Researcher: The target is a winged helix-turn-helix domain-containing protein from Bacillaceae.

Target sequence: MEFIEEALKLDEKQELFWFIQLYNDRMKRRNSEHILLKENDSNRKMVSLREVDSIKEEAIDGKCVVLDLTTSDYYFYGINDAVKLEQKQAEMLGYLIDHQMRTCSKSGIEKAIWLNQGVGKTTVRRYISAIRVKLTQAMGRNDISENILVTANGGYVWRADIVAKVLRKG

Starting minibinder sequence: SLLAALAAYFILDDIVENFFHEVRKRNRDIRNRFKREMRSTSERDREAAIRRFERDMRQQQRLEARLAALEAERSALNAEIQRMLQ

The two are predicted to dock like this:
Amino acid sequence: MEFIEEALKLDEKQELFWFIQLYNDRMKRRNSEHILLKENDSNRKMVSLREVDSIKEEAIDGKCVVLDLTTSDYYFYGINDAVKLEQKQAEMLGYLIDHQMRTCSKSGIEKAIWLNQGVGKTTVRRYISAIRVKLTQAMGRNDISENILVTANGGYVWRADIVAKVLRKG
Amino acid sequence: SLLAALAAYFILDDIVENFFHEVRKRNRDIRNRFKREMRSTSERDREAAIRRFERDMRQQQRLEARLAALEAERSALNAEIQRMLQ
């Protein structure tokens, strides 16, 4: 009888300890920075889920544009609207924004998005064209050709006057 | 008891955080819908959009007030738990 009671006391203490740890983890999660915000190679930081909401609201206010890669919905937020991208569109746009102001080669894009898979020779161009349609919907007509430029060597560069931010799971 | 307070906290925290994100998402959706509707060439449609936006924003203020009340309840419960852990 005493062994059973002592074992139950040990179980109770272990359960309470686990609940206290879970409570502490929740306090950390609420206040911790779990989402990677990237503006360019030099401007990375971790943000909370509440900060993510504020960042999306900044985009609606026209202060920036935001690509949200933290969910399977893949939304891009601009001053005109929030638009849903297909997974490969979102990954490609995220790659371009991550390298903003620097040329991304066709082969570099193919490797980043499709890894070792073979793709047709017009695949990147078709995805860029589809992305530009989505950018027009989110940002307005005047921004479409100025955001993604084609270089003389057939590469692509994200170049926009507005700040572009990418949210990724950390 | 401490265990009961912890259990209540987990339930309330889940409610508050889910509601917070829903309220913020609803605000964004209301604003984007208004922007889309105001691009209409119909004056009647734009006038209806303004009335809908005003109604939706009044409801949004009530939701934000309810959220603030729930956050205050969570804060009080959190303070009680912290006292018990000392």
């Amino acid at each position: 009888m005493e062994f059973i009671e002592e074992a139950l006391k040990l179980d109770e203490k272990q359960e309470l300890f686990w609940f206290i740890q879970l409570y502490n983890d929740r306090m950390k999660r609420r206040n911790s920075e779990h989402i990677l915000l990237k503006e360019n190679d030099s401007n990375r930081k971790m943000v909370s889920l509440r900060e993510v909401d504020s960042i999306k609201e900044e985009a609606i206010d026209g202060k920036c544009v935001v690509l949200d890669l933290t969910t399977s919905d893949y939304y891009f937020y601009g001053i005109n609207d929030a638009v849903k991208l297909e997974q490969k569109q979102a990954e490609m746009l995220g790659y371009l924004i991550d390298h903003q102001m620097r040329t991304c080669s066709k082969s570099g894009i193919e490797k980043a998005i499709w890894l070792n898979q073979g793709v047709g020779k017009t695949t990147v161009r078709r995805y860029i064209s589809a992305i530009r349609v989505k950018l027009t919907q989110a940002m307005g007509r005047n921004d479409i050709s100025e955001n993604i430029l084609v270089t003389a060597n057939g590469g692509y560069v994200w170049r926009a006057d507005i700040v572009a931010k990418v949210l990724r799971k950390g | 008891s401490l265990l009961a307070a912890l259990a209540a906290y987990f339930i309330l925290d889940d409610i508050v955080e889910n509601f917070f994100h829903e309220v913020r998402k609803r605000n964004r959706d209301i604003r984007n819908r208004f922007k889309r509707e105001m691009r209409s060439t119909s004056e009647r449609d734009r006038e209806a959009a303004i009335r809908r936006f005003e109604r939706d924003m009044r409801q949004q203020q009530r939701l934000e007030a309810r959220l603030a009340a729930l956050e205050a309840e969570r804060s009080a419960l959190n303070a009680e738990i912290q006292r018990m852990l000392q």

Modeller: Every structure and effect on binding described here comes from computation, not experiment.

Researcher: Weaker or stronger: the binder with aspartate 14 to alanine and arginine 24 to isoleucine?

Modeller: Far weaker, by prediction. In the parent, meaning the best design so far, these first-helix residues form salt bridges: Asp14 with target Arg26, and Arg24 with target Glu57. Neither replacement is charged, and the variant cannot be placed reliably on the target. Either loss could be responsible.

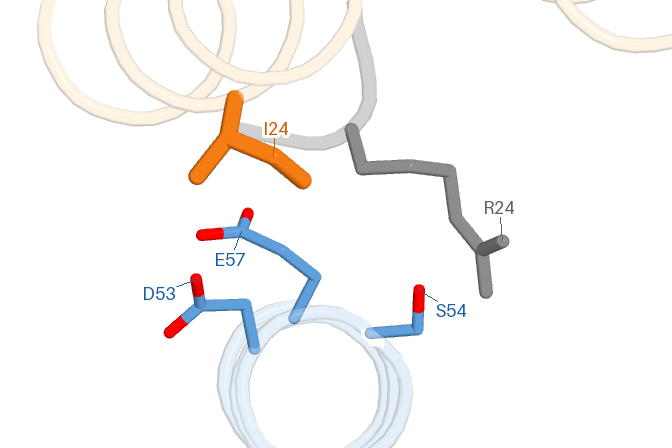
Arginine 24 to isoleucine, with the old side chain gray, the new one orange, and target Asp53, Ser54 and Glu57 blue. These views use one predicted model apiece and draw its polar contacts as dashes; the discussion ignores those that don't recur across predictions.

Researcher: I'm worried that tyrosine 9 to phenylalanine with glutamate 17 to methionine might wreck binding. Should I be?

Modeller: Yes, binding is predicted to worsen greatly, with no dependable pose. Phenylalanine keeps the ring that rests against target Tyr23 but lacks the hydroxyl for hydrogen bonding to target Arg30. Methionine cannot replace binder Glu17's salt bridge to target Arg50. Both mutations remove an arginine's polar partner, which may explain the decline.

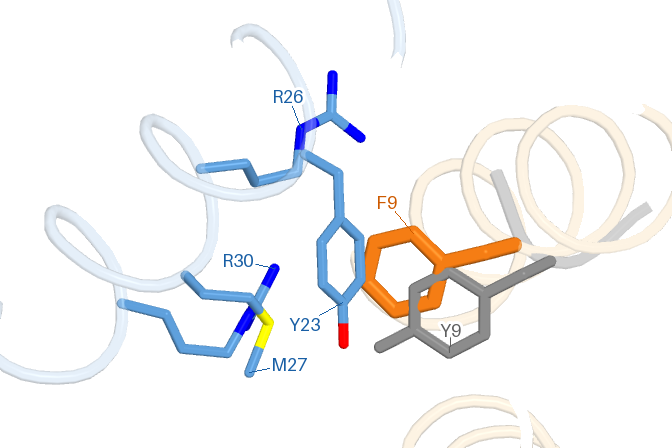
Tyrosine 9 to phenylalanine, beside target Tyr23, Arg26, Met27 and Arg30.

Researcher: Can aspartate 14 to tyrosine with arginine 24 to lysine be regarded as beneficial?

Modeller: No, the pair is modelled as detrimental. Lysine preserves the contact with target Asp53 and the bridge to Glu57, but Tyr14 loses the bridge to target Arg26 and finds no lasting partner. That makes position 14 the likelier cause, though it isn't isolated. A new bridge from binder Glu17 to target Arg30 does not compensate.

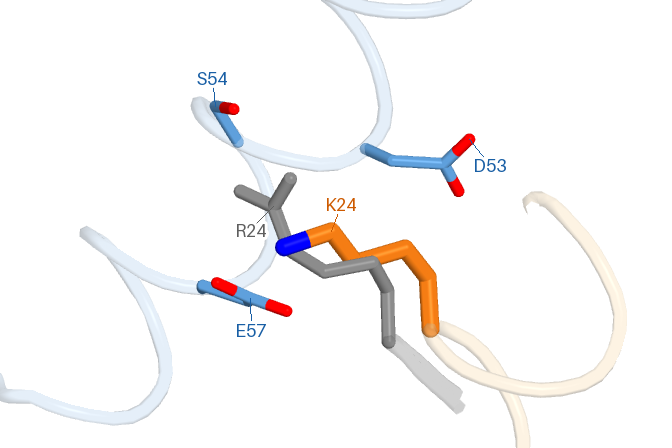
Arginine 24 to lysine, near target Asp53, Ser54 and Glu57.

Researcher: What would you anticipate from histidine 21 to aspartate with asparagine 78 to histidine?

Modeller: A steep predicted decline. Binder His21 lies against target Leu49 and Arg50 and hydrogen bonds to Asp53, while Asn78, on the binder's second helix, hydrogen bonds to target Tyr23. The variant's placement is uncertain, but an aspartate facing target Asp53 could plausibly be repelled.

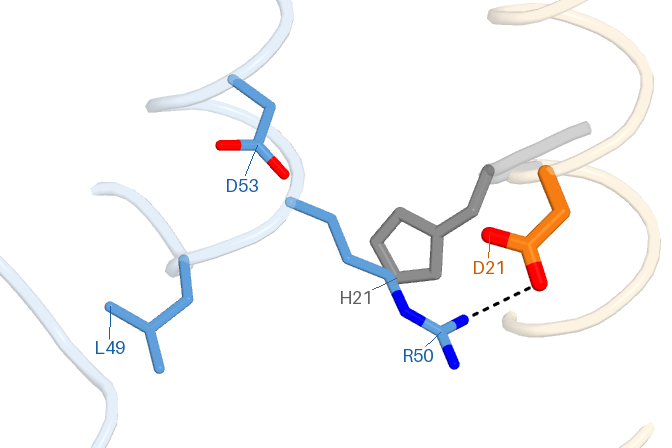
Histidine 21 to aspartate, with target Leu49, Arg50 and Asp53.

Researcher: True or false: arginine 36 to leucine with glutamate 71 to leucine would cost some binding.

Modeller: True, a large loss is predicted, and no trustworthy pose emerges. Binder Arg36 pairs with Asp81 in a target loop, and second-helix Glu71 pairs with target Arg50. Leucine can form neither salt bridge, so it probably suits these charged surroundings poorly.

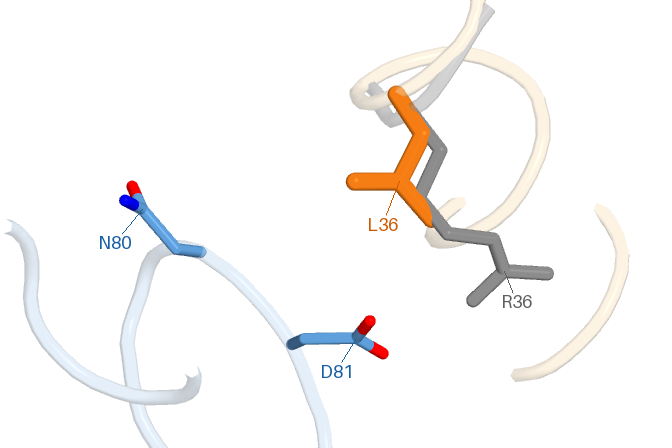
Arginine 36 to leucine, with the variant laid onto the parent's pose near target Asn80 and Asp81.

Researcher: Classify arginine 36 to alanine with glutamine 82 to phenylalanine: enhancing, neutral or detrimental?

Modeller: Strongly detrimental in the model. Alanine gives up the bridge to target Asp81, and phenylalanine cannot reproduce the hydrogen bond from binder Gln82, on the second helix, to target Tyr23. Without a reliable pose, what the new ring does is unclear.

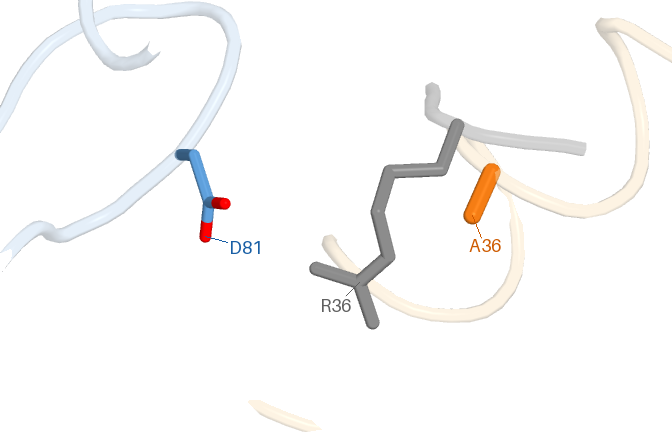
Arginine 36 to alanine, beside target Asp81.

Researcher: Weaker or stronger with valine 16 to glutamine and arginine 36 to histidine?

Modeller: Weaker, as computed. Binder position 16 only grazes target Arg50 before and after, whereas the shorter, mostly neutral His36 loses hold of target Asp81. Binder Glu17 gains a bridge to target Arg30, without rescuing the variant. Every replacement of Arg36 accompanies a decline, suggesting its reach and charge matter, although each comes with another mutation.

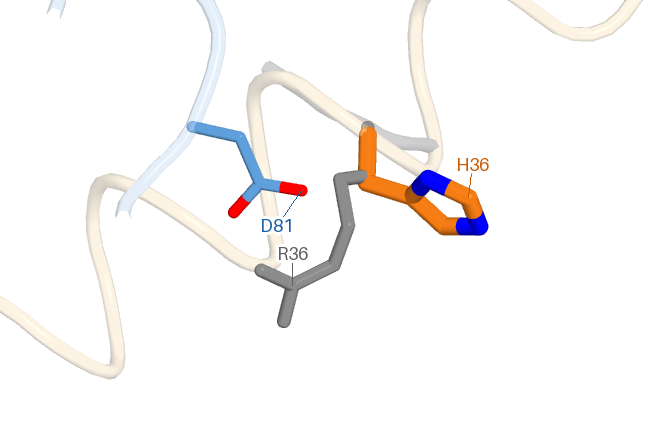
Arginine 36 to histidine, beside target Asp81.

Researcher: Should I worry about leucine 6 to tyrosine with glutamate 17 to aspartate?

Modeller: Yes, predicted binding falls sharply, leaving the pose unresolved. Binder Leu6 nestles among target Phe19, Ile20 and Tyr23, where tyrosine may be too bulky. Aspartate keeps Glu17's charge but is one carbon shorter, so it may struggle to reach target Arg50.

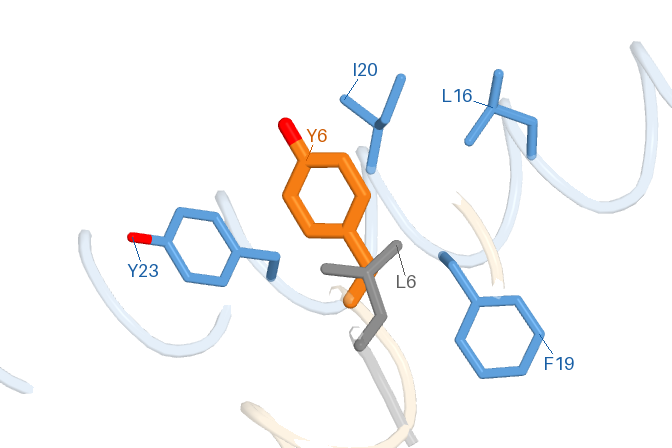
Leucine 6 to tyrosine, among target Leu16, Phe19, Ile20 and Tyr23.

Researcher: Is aspartate 13 to arginine with arginine 28 to alanine beneficial for engaging the target?

Modeller: No, it is predicted to be highly detrimental. Binder Asp13 bridges to target Arg26 and Arg30, so reversing its charge probably brings repulsion. Alanine also removes binder Arg28's bridge to target Asp53 and the long chain lying along Lys56, Glu57 and Ile60. No convincing pose remains, and the starting design is still the parent.

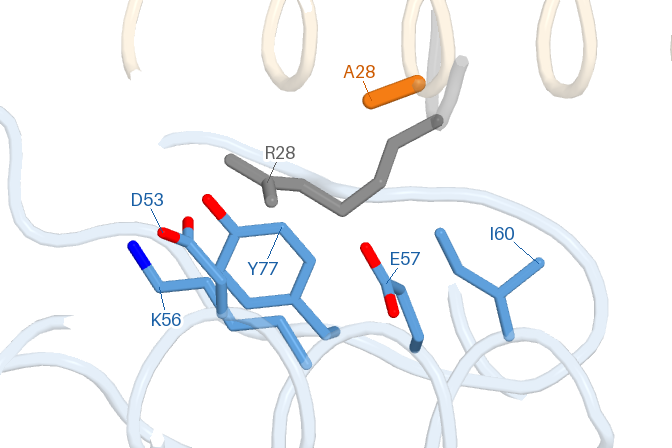
Arginine 28 to alanine, with the variant laid onto the parent's pose near target Asp53, Lys56, Glu57 and Ile60.

Researcher: What outcome would you expect from phenylalanine 20 to tyrosine?

Modeller: A predicted improvement, and this variant becomes the parent. Both rings sit against target Arg50, a sensible pairing because aromatic faces attract positive groups. The added hydroxyl is the only change, but it makes no evident new contact, so the reason for the gain stays open.

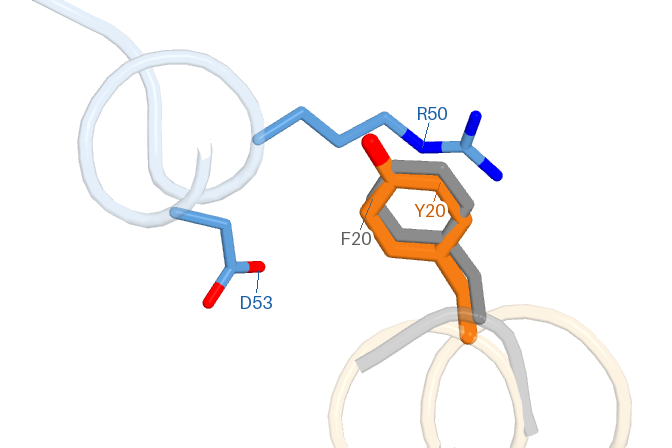
Phenylalanine 20 to tyrosine, near target Arg50 and Asp53.

Researcher: True or false: aspartate 29 to glutamate with leucine 85 to tyrosine would sacrifice some binding.

Modeller: False; modelled binding improves, and both mutations carry forward. Binder position 29 has no stable target contact either way. Near the binder's end, Tyr85 keeps leucine's contact with target Ile20 but loses that with Tyr23. Elsewhere, binder Arg39 gains a hydrogen bond to target Asn80. That may help, but neither mutation can be credited individually.

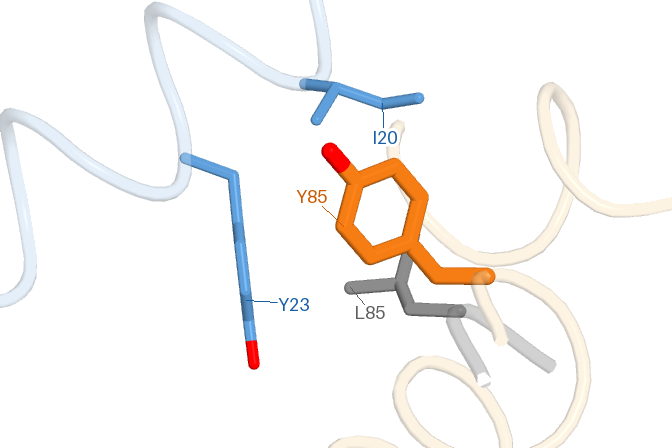
Leucine 85 to tyrosine, beside target Ile20 and Tyr23.

Researcher: Enhancing, neutral or detrimental: arginine 31 to alanine with tyrosine 85 to isoleucine?

Modeller: Detrimental, by prediction. Binder Arg31 leans on target Ile60 and bridges to Asp61, while alanine merely brushes Ile60. Ile85 touches target Ile20 and regains Tyr23, so position 31 seems the likelier cause. Other contacts change too: binder Phe10 leaves target Phe19, and binder Glu17 meets target Arg30.

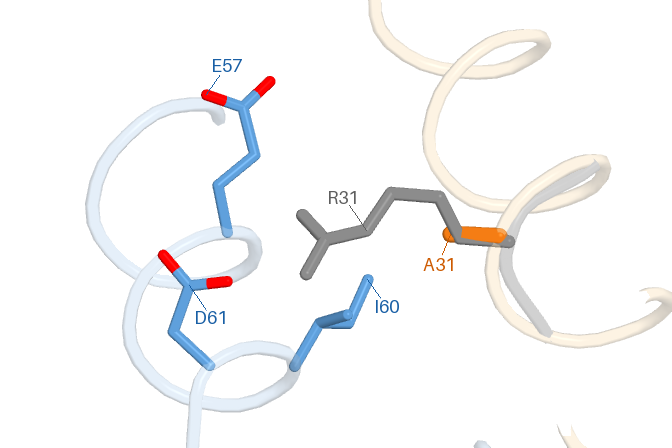
Arginine 31 to alanine, near target Glu57, Ile60 and Asp61.

Researcher: Weaker or stronger: the binder with asparagine 32 to tyrosine and asparagine 78 to tryptophan?

Modeller: Stronger in the model, making this the parent. Binder Asn32 touches only target Asp81. Tyrosine spreads across target Ile60, Tyr77, Asn80, Asp81 and Ala82 and hydrogen bonds to the Gly78 backbone. Binder Trp78 loses the hydrogen bond to target Tyr23 and has no consistent partner, so Tyr32 probably supplies the gain, though it isn't isolated.

The pose also shifts. Binder Asp14 settles against target Arg26, while binder Leu2 leaves target Leu16, and binder Leu6 and Tyr9 leave target Tyr23.

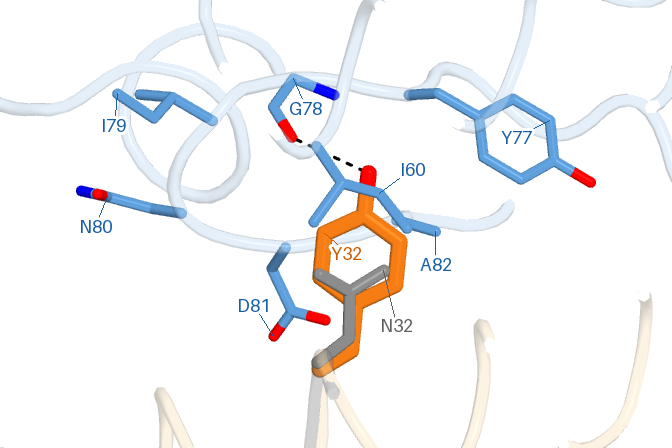
Asparagine 32 to tyrosine, with the old binder laid onto the new pose near target Ile60 and Tyr77 through Ala82.

Researcher: I'm concerned that isoleucine 15 to leucine with tyrosine 20 to glutamine might ruin binding. Am I justified?

Modeller: No, predicted binding is about the same, and the parent stays. Leu15 loses isoleucine's contact with target Phe19, while Gln20 trades ring packing for a hydrogen bond to target Arg50. As the pose moves, binder Glu71 loses its bridge to that arginine and binder Arg24 gains a hydrogen bond to target Ser54. These and other exchanges may balance out.

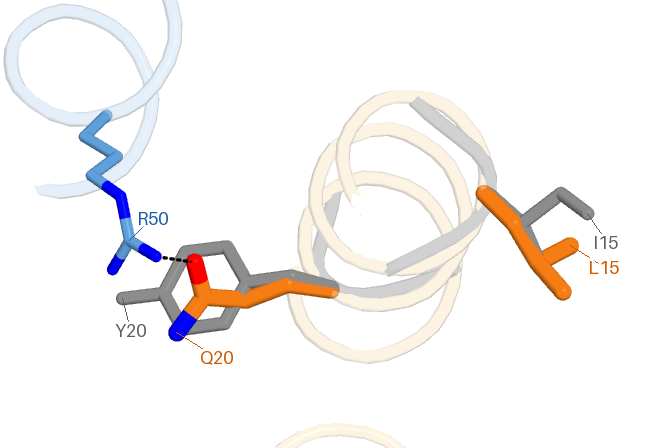
Isoleucine 15 to leucine and tyrosine 20 to glutamine, with target Arg50 and the old binder laid onto the new pose.

Researcher: Can leucine 63 to phenylalanine be considered beneficial?

Modeller: No, it is computed to be inconsequential and isn't kept. Neither side chain at this second-helix position engages the target persistently, so the larger ring presumably has little to contribute.

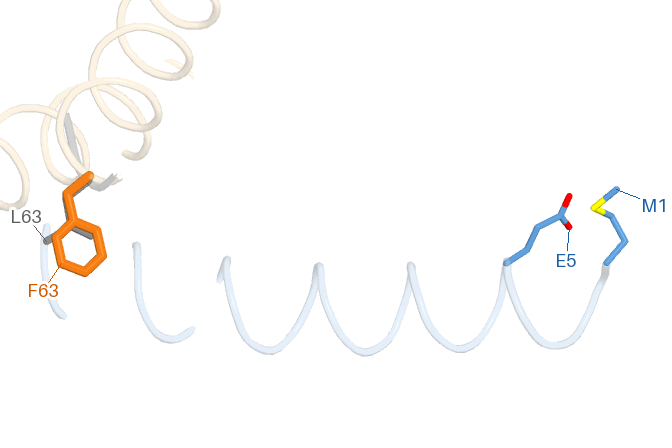
Leucine 63 to phenylalanine, with target Met1 and Glu5.

Researcher: What would you anticipate with arginine 28 to glycine and arginine 39 to valine?

Modeller: A decline in predicted binding. Glycine loses the bridge to target Asp53, scarcely reaches Ile60, and may loosen the binder's helix. Valine loses Arg39's hydrogen bond to the backbone of target Asn80. In the shifted pose, binder Leu2, Tyr9 and Phe10 regain packing, apparently too little to compensate.

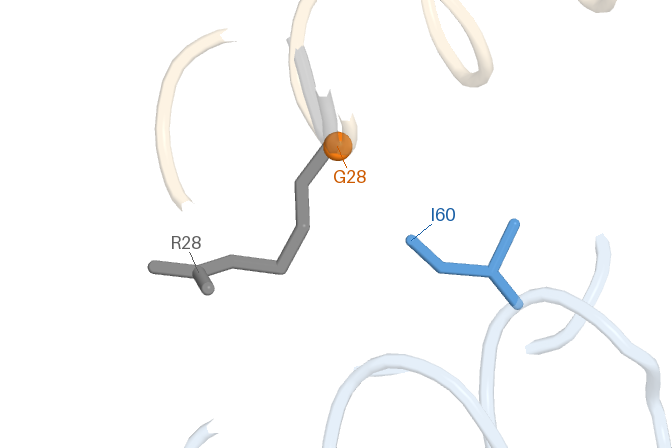
Arginine 28 to glycine, with the old binder laid onto the new pose beside target Ile60.

Researcher: True or false: phenylalanine 10 to leucine would cost the binder some binding.

Modeller: False; modelled binding is retained, and the parent is unchanged. In this parent, Phe10 only skims target Tyr23. Leucine rests against that ring and makes a backbone hydrogen bond with target Arg26. The pose adjusts, bringing binder Leu3 to target Leu16 and binder Ala7 to target Phe19. Why these additions bring no clear gain is unexplained.

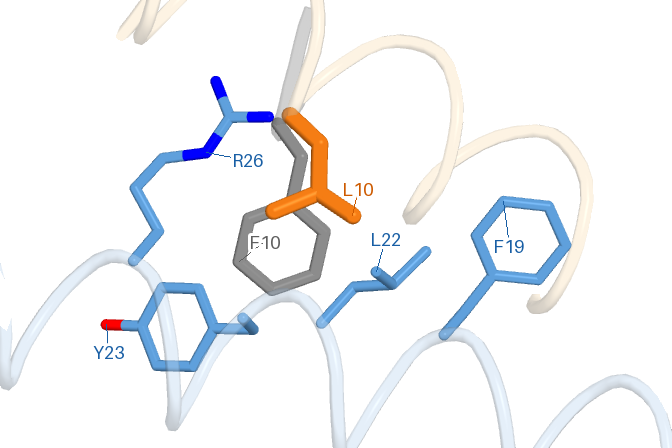
Phenylalanine 10 to leucine, with the old binder laid onto the new pose near target Phe19, Leu22, Tyr23 and Arg26.

Researcher: How would you classify arginine 24 to asparagine: enhancing, neutral or detrimental?

Modeller: Detrimental to predicted affinity. Short, neutral asparagine loses the bridge to target Glu57 and hardly reaches Asp53. The pose shifts and binder Arg28 and Arg31 pair with Glu57 instead, but Arg28 leaves target Ile60 and Arg31 loses its bridge to target Asp61. This lone mutation suggests that position 24 needs length and positive charge.

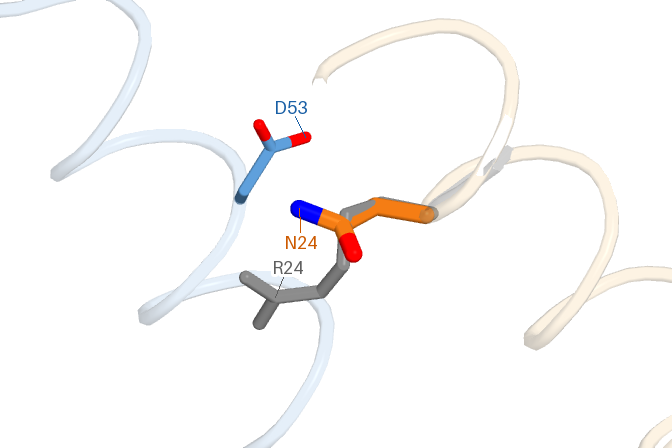
Arginine 24 to asparagine, with the old binder laid onto the new pose beside target Asp53.

Researcher: Which design is best overall?

Modeller: The one combining phenylalanine 20 to tyrosine, aspartate 29 to glutamate, asparagine 32 to tyrosine, asparagine 78 to tryptophan and leucine 85 to tyrosine. It is predicted to bind far better than the start, with a confidently modelled interface.

Its sequence: SLLAALAAYFILDDIVENFYHEVRKRNREIRYRFKREMRSTSERDREAAIRRFERDMRQQQRLEARLAALEAERSALWAEIQRMYQ

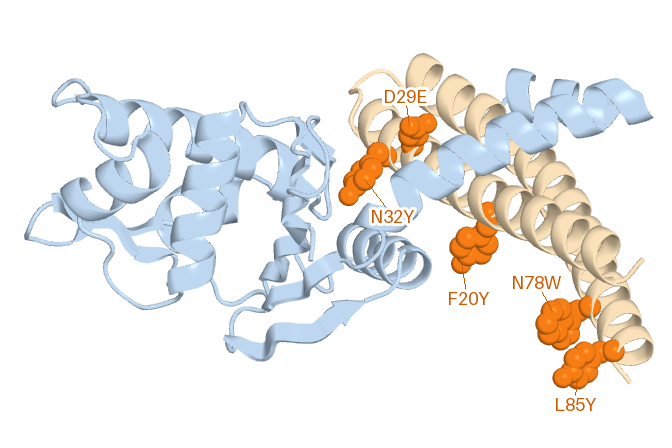
The whole final complex, with the target pale blue, the binder pale orange, and side chains that differ from the start as orange spheres.

Researcher: What does this target want from a binder?

Modeller: The predictions favor a first helix that complements the target's charges. Acidic Asp14 meets target Arg26, while Glu17, joined by second-helix Glu71, meets target Arg50. Farther along, binder arginines 24, 28, 31 and 36 reach target Glu57, Asp53, Asp61 and Asp81, respectively. Of these, only Arg24 has support from a single mutation.

They also favor tyrosine at binder position 20 against target Arg50, though glutamine appears tolerable, and probably tyrosine at 32, covering target Ile60 and the loop around Asp81. Binder His21 seems worth keeping as a hydrogen-bond partner for target Asp53. Binder positions 10, 15 and 63 appear to accept modest hydrophobic swaps. The changes to avoid, on these predictions, are shortening, neutralizing or reversing the salt-bridging side chains, and probably placing an acid opposite target Asp53.